Shaping an antibody Fv against ATP synthase subunit epsilon

A glutamate one residue from the end of the target chain marks this site on the bacterial F0F1 ATP synthase subunit epsilon. Nearby lie an aspartate, an arginine, hydrophobic strand residues and a short loop bearing an isoleucine and a tyrosine. The structures and binding effects described here are computed estimates that no experiment has tested.

Target sequence: MKTRVLTIYEKLFEGEAKEVILPGCDGEVCVLDFHQPFLYRLRSGYVKLRTASSAMPGQERNIFIKDGVAALQDNSLDILVEG

Starting Fv: VH: QVQLQQSGPGLVKPSGTLSLTCAVSGASISSSYSNSWVRQSPGRGLEWIGGIYSGGITKYSPSLKSRVTMSVDQPKNQFSLHLTSVTAADTAVYYCARLGLLRSYWGQGTLVTVSS VL: DIQLTQSPSSLSVSVGDRVTITCRASQAIGIWLAWYQQKPGKAPKLLLYAAAFLASGVPSRFSGSGSGTDFTLTISSLQPEDFATYYCQHRSADNFFGGGTKVEIK

Here is the predicted structure of the unmutated complex.
């Protein structure tokens, strides 16, 4: 799915991700391609992104956030973050 | 807690320069927030003037760009607005604000009157 | 430039009424929209962020919806403290406001 991790001014990540793990309030949430649409409040933790080129554990992109919101629609995931 | 305290004169002569300062406590001004100025003319809506972002990058409203300068004083944790060549149309309440995607923090407001 | 158009510009309403305010963006802005409440002589207060999420301490009678270009703020049952002016704002590098909607007592 097309994935963006954004602050008010900058893009922390923009690209295709096979799997995104979100720090949900009740635990980690795994998002794969063609996941149903959602709007979800995040807690402090890591957004974990796996691309096709990062299939090995040491190649995952991990972004720490203090707070955020994740929105998925039409297989496009926007993660609005603070932190 | 994050708090914004405004200072600066409330009366400016026509063709003069409006200068305001916002002191931030409880957070660093070099974070990911926009350190912004917003004004509101009597009986009118809110107008974003511009903001300073991390790294000293500025964005100004196109309608004010030629007259606006914003700056940061990192040691004092303060940011400032300078608006030149003022007219009566610049009479407004001026707010400083720190704008993030999920939160905002606002100063108390300063009425600035442009009058002889 | 992204322009935000609020409708209506003012409302005359009674306590208990359902209030609906709209904001239209000149371009698609995703969910990057905030709503503010402002009372005379006070700084704006953030009500909603990311189109639909309540800011801390905001009562649940406030709700928001929309993505893309069309956004709505709803007050399910207006309370006396809700008479105020409401603004939408695009939250990005350029933080432009809508023109405001004044909610007044009938």
């Amino acid at each position: 799915m097309k994935t963006r991790v954004l602050t008010i001014y900058e893009k922390l990540f923009e690209g295709e991700a096979k799997e995104v793990i979100l720090p949900g309030c009740d635990g980690e949430v795994c998002v794969l391609d063609f996941h149903q649409p959602f709007l979800y409040r995040l807690r402090s933790g890591y957004v974990k992104l796996r691309t096709a080129s990062s299939a090995m554990p040491g190649q995952e992109r991990n972004i720490f956030i203090k707070d955020g919101v994740a929105a998925l629609q039409d297989n496009s995931l926007d993660i609005l973050v603070e932190g | 807690q994050v708090q914004l305290q405004q200072s600066g004169p409330g009366l400016v002569k026509p063709s003069g320069t409006l200068s305001l300062t916002c002191a931030v406590s409880g957070a660093s001004i070099s974070s990911s927030y926009s350190n912004s100025w917003v004004r509101q003319s009597p009986g009118r809506g809110l107008e974003w003037i511009g903001g300073i972002y991390s790294g000293g990058i500025t964005k100004y409203s196109p309608s004010l760009k030629s007259r606006v300068t914003m700056s940061v004083d990192q040691p004092k944790n303060q940011f400032s607005l300078h608006l030149t060549s003022v007219t009566a149309a610049d009479t407004a309440v001026y707010y400083c604000a720190r704008l993030g995607l999920l939160r905002s923090y606002w100063g108390q407001g300063t009425l600035v009157t442009v009058s002889s | 430039d992204i322009q935000l158009t609020q409708s209506p510009s003012s409302l005359s309403v009674s306590v208990g009424d359902r209030v609906t305010i709209t904001c239209r963006a000149s371009q698609a802005i995703g969910i990057w929209l905030a709503w503010y409440q402002q009372k005379p002589g006070k700084a704006p207060k953030l009500l909603l962020y990311a189109a639909a999420f309540l800011a801390s301490g905001v009562p649940s009678r406030f709700s928001g919806s929309g993505s893309g270009t069309d956004f709505t703020l709803t007050i399910s049952s207006l309370q006396p403290e809700d008479f105020a002016t409401y603004y939408c704002q695009h939250r990005s590098a350029d933080n432009f406001f809508g023109g405001g909607t004044k909610v007044e007592i009938k």

Numbering is sequential along each chain. Antibody residues are labelled heavy or light, and the rest belong to the target. At the start, heavy Leu101 rests on Thr7, Ile8 and Leu80, while heavy Arg103 forms salt bridges with Asp67 and Glu82, close to the like charge of Arg41. Light Phe53 covers Leu39, Tyr40, Arg41 and Val69. Each candidate is built on the parent sequence, the best design so far, and compared with it.

Candidate 1 changes heavy serine 34 to threonine, heavy tyrosine 53 to phenylalanine and heavy isoleucine 57 to glutamate. The serine grazes Ile8, the tyrosine packs against Tyr9, and the isoleucine has no steady partner. By the score the candidate is inferior. It has no reliable modelled pose, so the cause remains open.

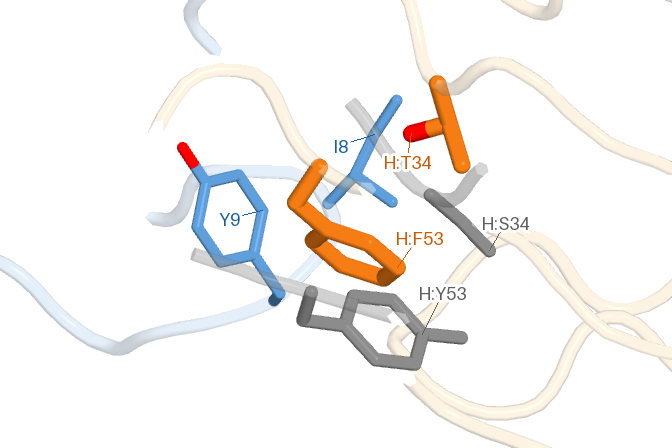
Heavy tyrosine 53 to phenylalanine and serine 34 to threonine near Ile8 and Tyr9, with old side chains gray, new ones orange and target residues blue. The close-ups each come from a single predicted structure, whose polar contacts are dashed; some don't hold up in repeat predictions, and the text doesn't count them.

Candidate 2 takes heavy tyrosine 53 to aspartate, heavy lysine 59 to leucine and heavy glycine 100 to glutamate. The tyrosine lies on Tyr9, the lysine makes no lasting contact, and the glycine brushes Ile8. The result is far inferior, without a dependable pose. Losing a ring and adding acids beside a largely nonpolar loop could both contribute.

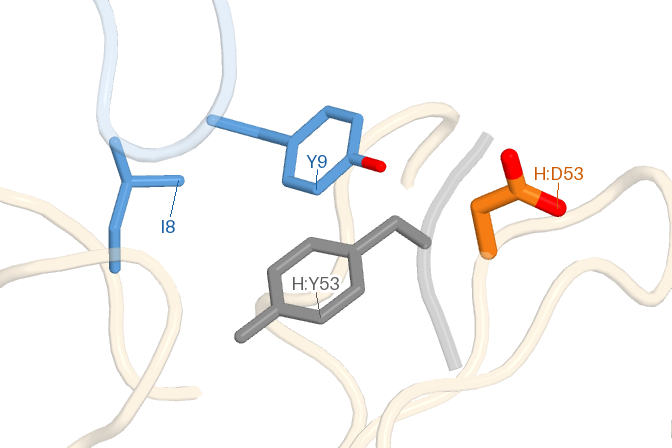
Heavy tyrosine 53 to aspartate near Ile8 and Tyr9, overlaid on the parent's pose.

Candidate 3 has one substitution, heavy tyrosine 33 to arginine, replacing a residue that packs against Glu82 and hydrogen bonds to it. It proves inferior, and its placement is uncertain. Arginine looks a natural partner for glutamate, but heavy Arg103 already fills that role, and the ring's packing may be worth more than another charge.

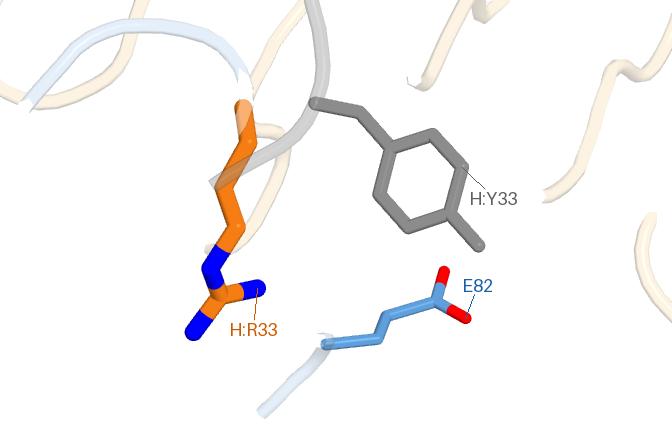
Heavy tyrosine 33 to arginine beside Glu82, overlaid on the parent's pose.

In candidate 4, heavy leucine 101 to phenylalanine alters the residue sitting on Thr7, Ile8 and Leu80. This is superior by the score and becomes the parent sequence. The ring keeps those partners and reaches Leu6, and its backbone hydrogen bonds to Glu82. Heavy Ser32 gains Thr7 and heavy Leu102 gains Asp67, though light Phe53 leaves Tyr40. Better seating of the heavy CDR3 loop is a plausible explanation.

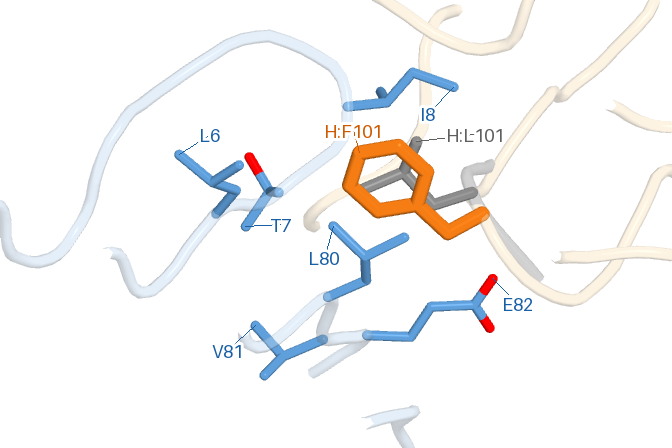
Heavy leucine 101 to phenylalanine among Leu6, Thr7, Ile8, Leu80 and Glu82.

Candidate 5 combines heavy tyrosine 33 to phenylalanine, heavy phenylalanine 101 back to leucine and light tryptophan 32 to glutamine. The old residues meet Glu82, the Leu6 to Ile8 stretch, and Leu80, respectively. It is far superior, and all three are carried forward. Heavy Phe33 packs on Glu82 without the hydrogen bond, heavy Leu101 keeps the phenylalanine's contacts, and light Gln32 still meets Leu80. Heavy Tyr53 adds Ile8, heavy Leu102 adds Val69, and light Phe53 regains Tyr40. With leucine restored, the advance over the start belongs to one or both of the other substitutions, perhaps because smaller side chains let the surfaces settle together.

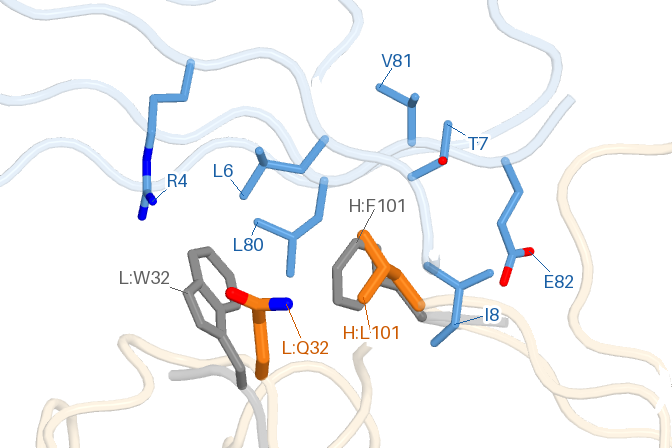
Heavy phenylalanine 101 to leucine and light tryptophan 32 to glutamine near Leu6, Ile8 and Leu80.

Candidate 6 brings heavy serine 32 to aspartate, heavy leucine 102 to glutamate and light asparagine 95 to aspartate. The serine hydrogen bonds to the Gly83 backbone, the leucine covers Asp67, Gly68, Val69 and Glu82, and the asparagine skims Ile8. The score rates it inferior. Heavy Asp32 pairs with Lys66 and heavy Glu102 with Arg41, but that glutamate also sits near Asp67 and Glu82, and several packing contacts disappear. Repulsion and lost packing probably outweigh the new salt bridges.

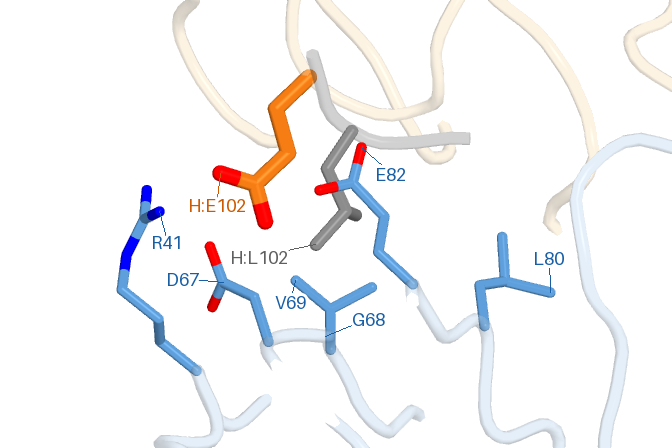
Heavy leucine 102 to glutamate among Arg41, Asp67, Val69 and Glu82.

Candidate 7 changes heavy glycine 100 to glutamine, light isoleucine 31 to threonine and light arginine 91 to serine. The glycine just reaches Ile8 and Glu82, the isoleucine packs against Ala71 and Leu80, and the arginine leans on Ile8. This combination is far inferior and yields no trustworthy pose. Shrinking both light residues may remove useful packing, though the glutamine could also be responsible.

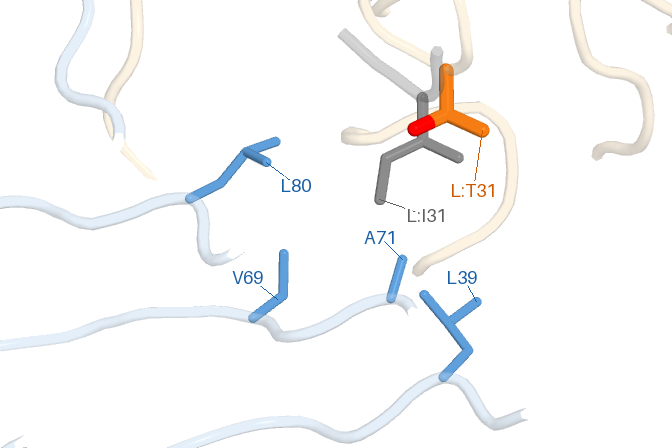
Light isoleucine 31 to threonine near Ala71 and Leu80, overlaid on the parent's pose.

Candidate 8 carries heavy serine 32 to tryptophan, heavy lysine 59 to histidine and light arginine 91 to methionine, at positions that bond to Gly83, graze Tyr9 and pack on Ile8, respectively. It comes out inferior. The tryptophan spreads over Thr7, Leu12 and the chain's end, but the methionine hardly reaches Ile8, heavy Leu101 loses Leu6 and heavy Leu102 loses Val69. Contact at the rim may come at the centre's expense.

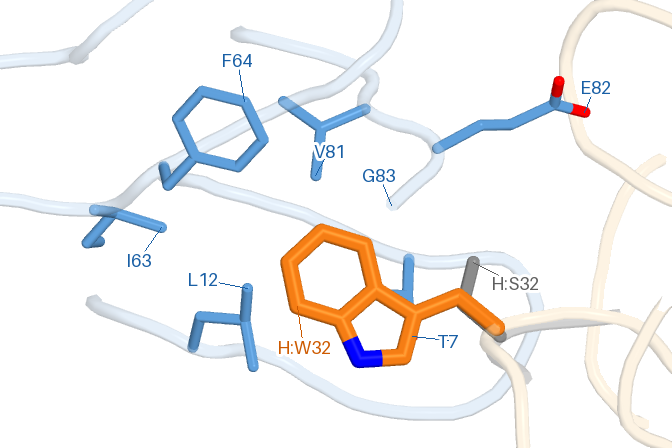
Heavy serine 32 to tryptophan near Thr7, Leu12, Val81, Glu82 and Gly83.

Candidate 9 is heavy serine 54 to proline, at a position with no steady target contact. The score is essentially unchanged, and the parent stays. Proline packs against Tyr9, a contact that apparently adds little by itself.

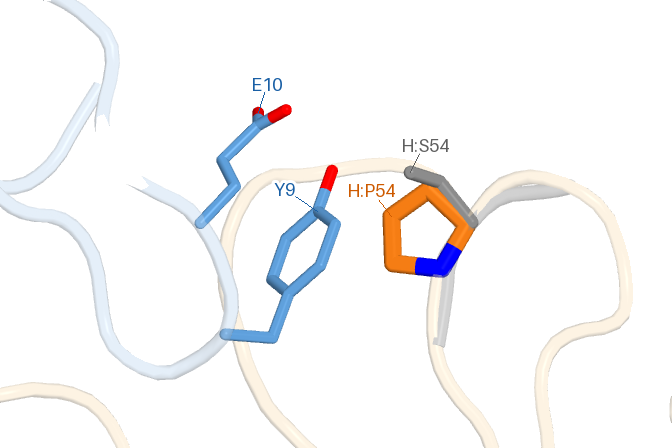
Heavy serine 54 to proline beside Tyr9 and Glu10.

Candidate 10, heavy glycine 100 to asparagine, adds a side chain where the parent only brushes Ile8 and Glu82. It is level with the parent and is not kept. Asparagine hydrogen bonds to Glu82, but the backbones of heavy Leu101 and Leu102 stop doing so, and heavy Ser32 releases Gly83. The exchange seems to cancel out.

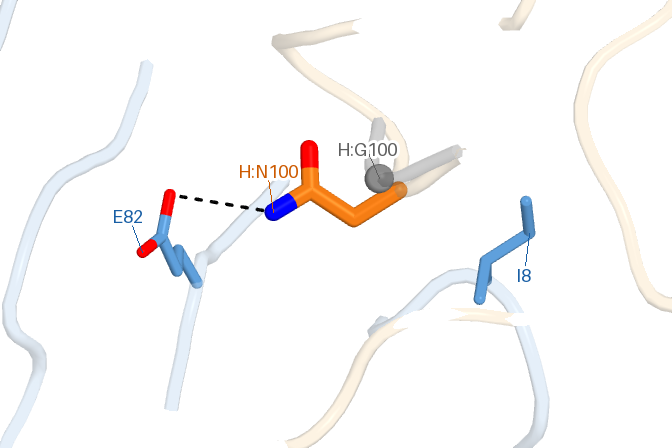
Heavy glycine 100 to asparagine near Ile8 and Glu82.

Candidate 11 joins heavy serine 54 to proline with heavy leucine 99 to phenylalanine and light isoleucine 31 to tryptophan. The serine has no regular partner, the leucine grazes Ile8, and the isoleucine lies on Ala71 and Leu80. Superior by the score, it becomes the parent sequence. The tryptophan spans Leu39, Ala71, Gln73 and Asp78, proline meets Tyr9, and heavy Phe99 remains marginal, while heavy Leu102 loses Val69. A broad ring suits an exposed strand surface, making tryptophan the likeliest contributor, although it is never tested alone.

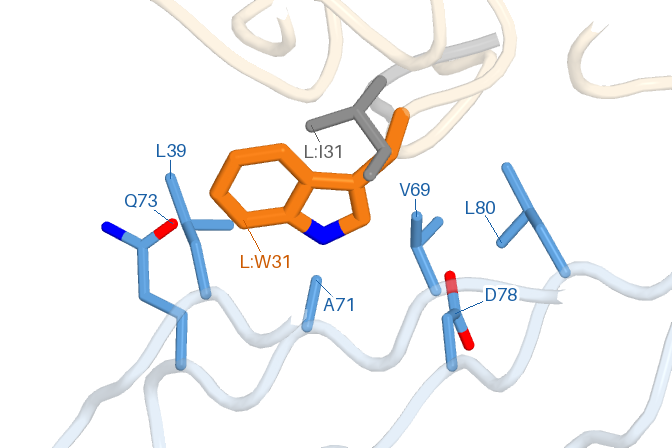
Light isoleucine 31 to tryptophan near Leu39, Ala71, Gln73, Asp78 and Leu80.

Candidate 12 changes heavy phenylalanine 99 to leucine, heavy leucine 101 to tryptophan and light alanine 52 to serine. Heavy Leu101 covers Leu6, Thr7, Ile8 and Leu80, while the others just touch Ile8 and Leu39, respectively. The outcome is far inferior. The new tryptophan retains the packing and hydrogen bonds to the Leu6 and Val81 backbones, yet light Trp31 loses Gln73 and light Arg91 loses Ile8. Its bulk may displace the light chain, but the contacts do not explain so large a drop.

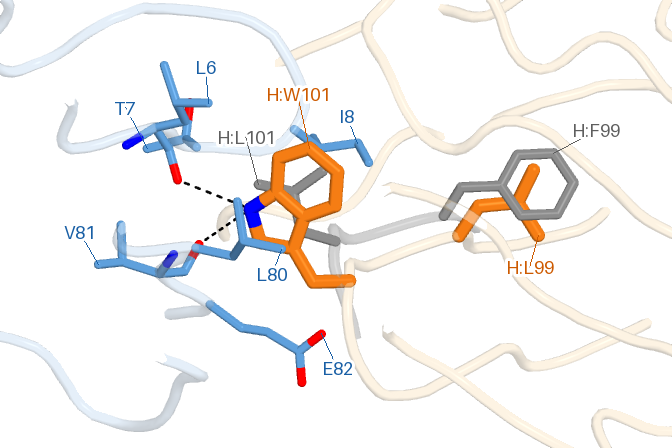
Heavy leucine 101 to tryptophan and phenylalanine 99 to leucine near Leu6, Ile8, Leu80 and Val81.

Candidate 13 takes heavy glycine 100 to aspartate, light glutamine 32 to phenylalanine and light phenylalanine 53 to tyrosine. The glycine borders Ile8 and Glu82, the glutamine now only skims Leu6 and Leu80, and the phenylalanine covers Leu39 through Arg41 and Val69. It is far inferior, with no convincing pose. An acid beside Glu82 is one suspect among the three.

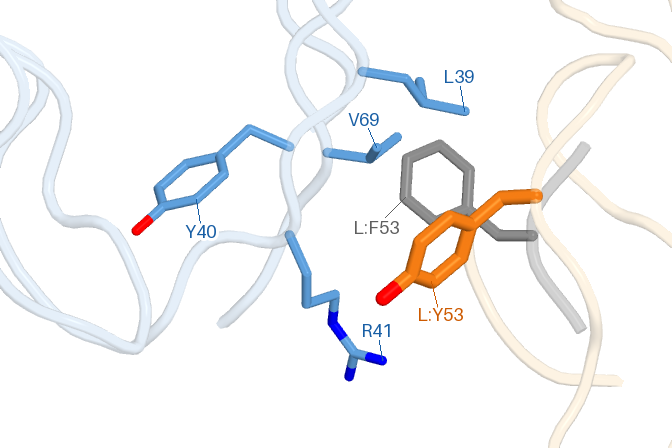
Light phenylalanine 53 to tyrosine near Leu39, Tyr40, Arg41 and Val69.

In candidate 14, heavy serine 32 to isoleucine replaces the residue bonded to the Gly83 backbone. The score hardly moves, so serine stays. Isoleucine packs against Thr7 and Tyr9 instead, which appears to be an even trade.

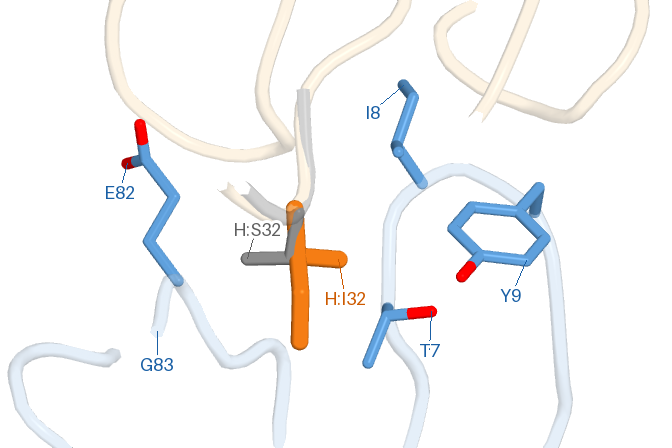
Heavy serine 32 to isoleucine near Thr7, Tyr9 and Gly83.

Candidate 15 combines heavy proline 54 to alanine, heavy phenylalanine 99 to isoleucine and heavy leucine 101 to glutamine. These positions pack on Tyr9, graze Ile8 and fill the patch around Ile8 and Leu80, respectively. It scores on a par with the parent, which is retained. Alanine scarcely reaches Tyr9, while glutamine keeps most of the leucine's packing and hydrogen bonds to the Leu6 and Thr7 backbones. Those bonds may pay for burying its amide.

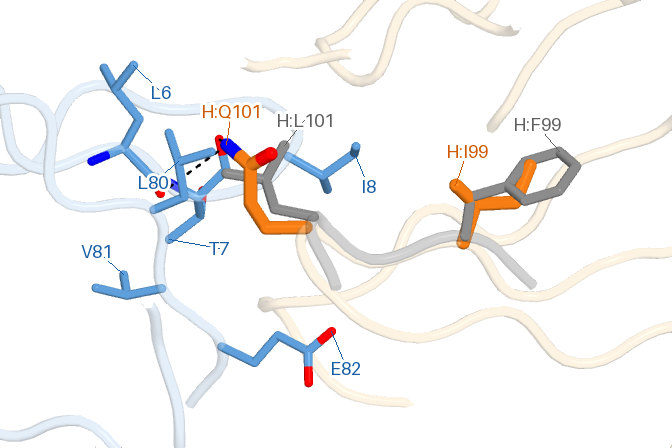
Heavy leucine 101 to glutamine and phenylalanine 99 to isoleucine near Leu6, Thr7, Ile8 and Leu80.

Candidate 16 has heavy glycine 100 to threonine, light glycine 30 to tyrosine and light phenylalanine 53 to histidine. The heavy glycine brushes Ile8 and Glu82, the light one brushes Arg4 and Asp78, and the phenylalanine holds the patch around Tyr40. By the score it is far inferior. Threonine presses on Glu82 as heavy Leu101 and Leu102 lose their backbone bonds to it, tyrosine adds little, and histidine gives up Tyr40 and Val69. Asparagine broke those same bonds without a net penalty, so uncompensated bonds and lost packing may act together here.

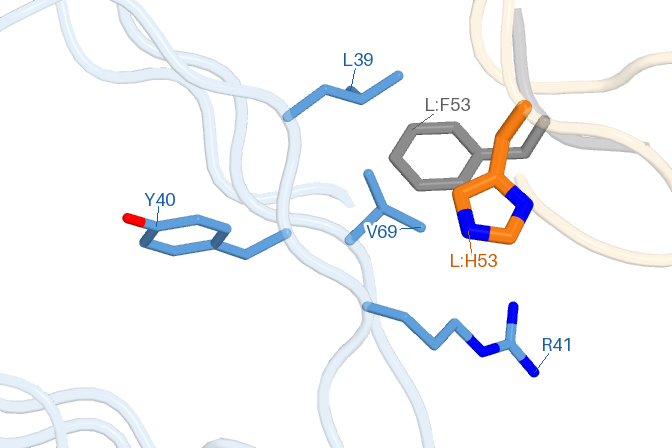
Light phenylalanine 53 to histidine near Leu39, Tyr40, Arg41 and Val69.

Candidate 17 changes heavy phenylalanine 99 to leucine, heavy leucine 101 to tyrosine and light phenylalanine 53 to aspartate. The first barely meets Ile8, while the others occupy the Leu80 and Val69 patches, respectively. It ranks as far inferior and cannot be placed with confidence. Aspartate might pair with Arg41, but is unlikely to replace a ring's hydrophobic cover, and the other substitutions may share the cost.

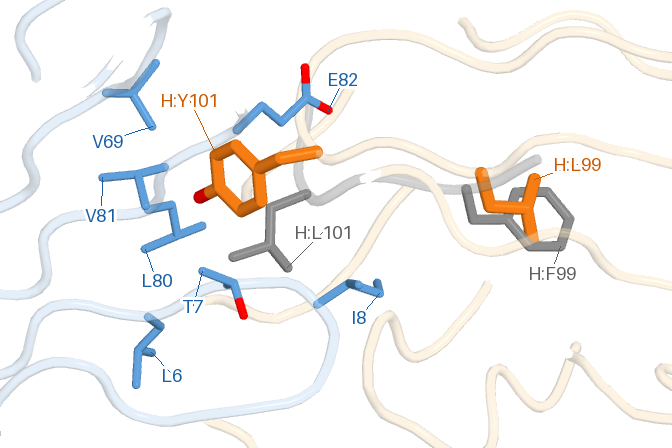
Heavy leucine 101 to tyrosine and phenylalanine 99 to leucine near Ile8 and Leu80, overlaid on the parent's pose.

Candidate 18 makes heavy proline 54 to tyrosine, heavy leucine 102 to phenylalanine and light tryptophan 31 to phenylalanine. The proline touches Tyr9, the leucine contacts Asp67, Gly68, Leu80 and Glu82, and the tryptophan spans Leu39, Ala71, Gln73 and Asp78. The score finds it far inferior. Tyrosine only grazes Tyr9, and light Phe31 retains just Ala71. Heavy Phe102 adds Val69 and Val81, but both it and heavy Arg103 lack their former backbone bonds to Glu82. A disturbed loop and reduced light chain coverage probably both count.

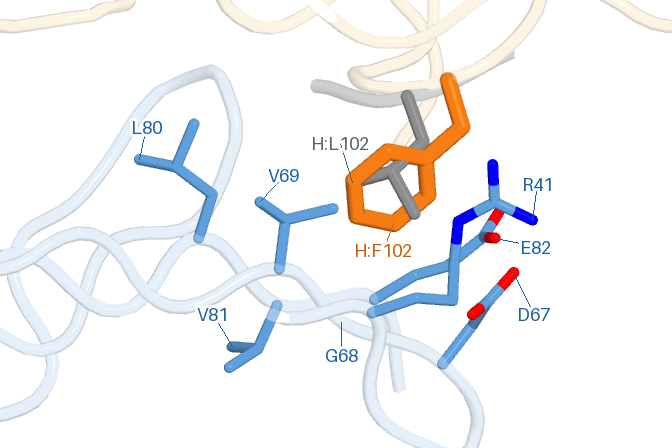
Heavy leucine 102 to phenylalanine among Asp67, Val69, Leu80, Val81 and Glu82.

The best design overall is candidate 11, far superior to the start by the score and with a confidently predicted interface. It carries heavy Phe33, Pro54 and Phe99, and light Trp31 and Gln32.

Final Fv: VH: QVQLQQSGPGLVKPSGTLSLTCAVSGASISSSFSNSWVRQSPGRGLEWIGGIYPGGITKYSPSLKSRVTMSVDQPKNQFSLHLTSVTAADTAVYYCARFGLLRSYWGQGTLVTVSS VL: DIQLTQSPSSLSVSVGDRVTITCRASQAIGWQLAWYQQKPGKAPKLLLYAAAFLASGVPSRFSGSGSGTDFTLTISSLQPEDFATYYCQHRSADNFFGGGTKVEIK

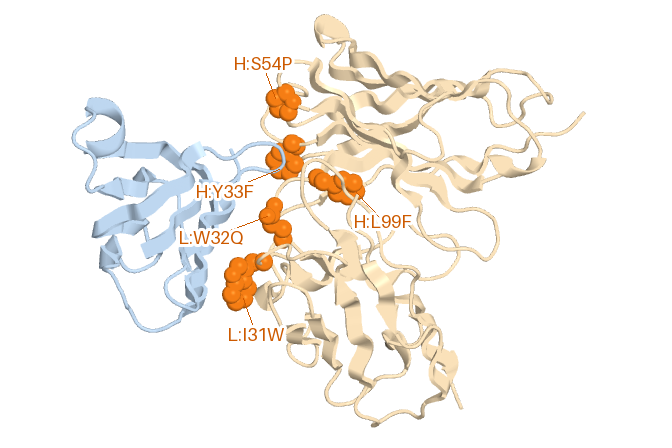
The final complex, with the target pale blue, the antibody pale orange and side chains that differ from the start as orange spheres.

The predictions favor a binder that holds Glu82 with the backbone of heavy residues 101 to 103, an arginine at heavy 103 that also pairs with Asp67, and an aromatic ring at heavy 33. Heavy 101 suits leucine over Leu6, Thr7, Ile8 and Leu80, with phenylalanine helpful in the starting background and glutamine tolerated in one combination. Leucine remains the choice at heavy 102, and glycine or asparagine at heavy 100. Around this centre, the favored design places rings at heavy 53 against Tyr9, light 53 against Tyr40 and Val69, and light 31 across Leu39 and Ala71, with glutamine at light 32 and arginine at light 91 against Ile8. Heavy 32 and 54 allow some variety.

The predictions disfavor arginine at heavy 33. With less certainty, since these substitutions come in groups, they also discourage acids near Asp67 and Glu82, tryptophan or tyrosine at heavy 101, smaller or more polar residues at light 31 and 53, and bulk that gains contacts locally while loosening them elsewhere.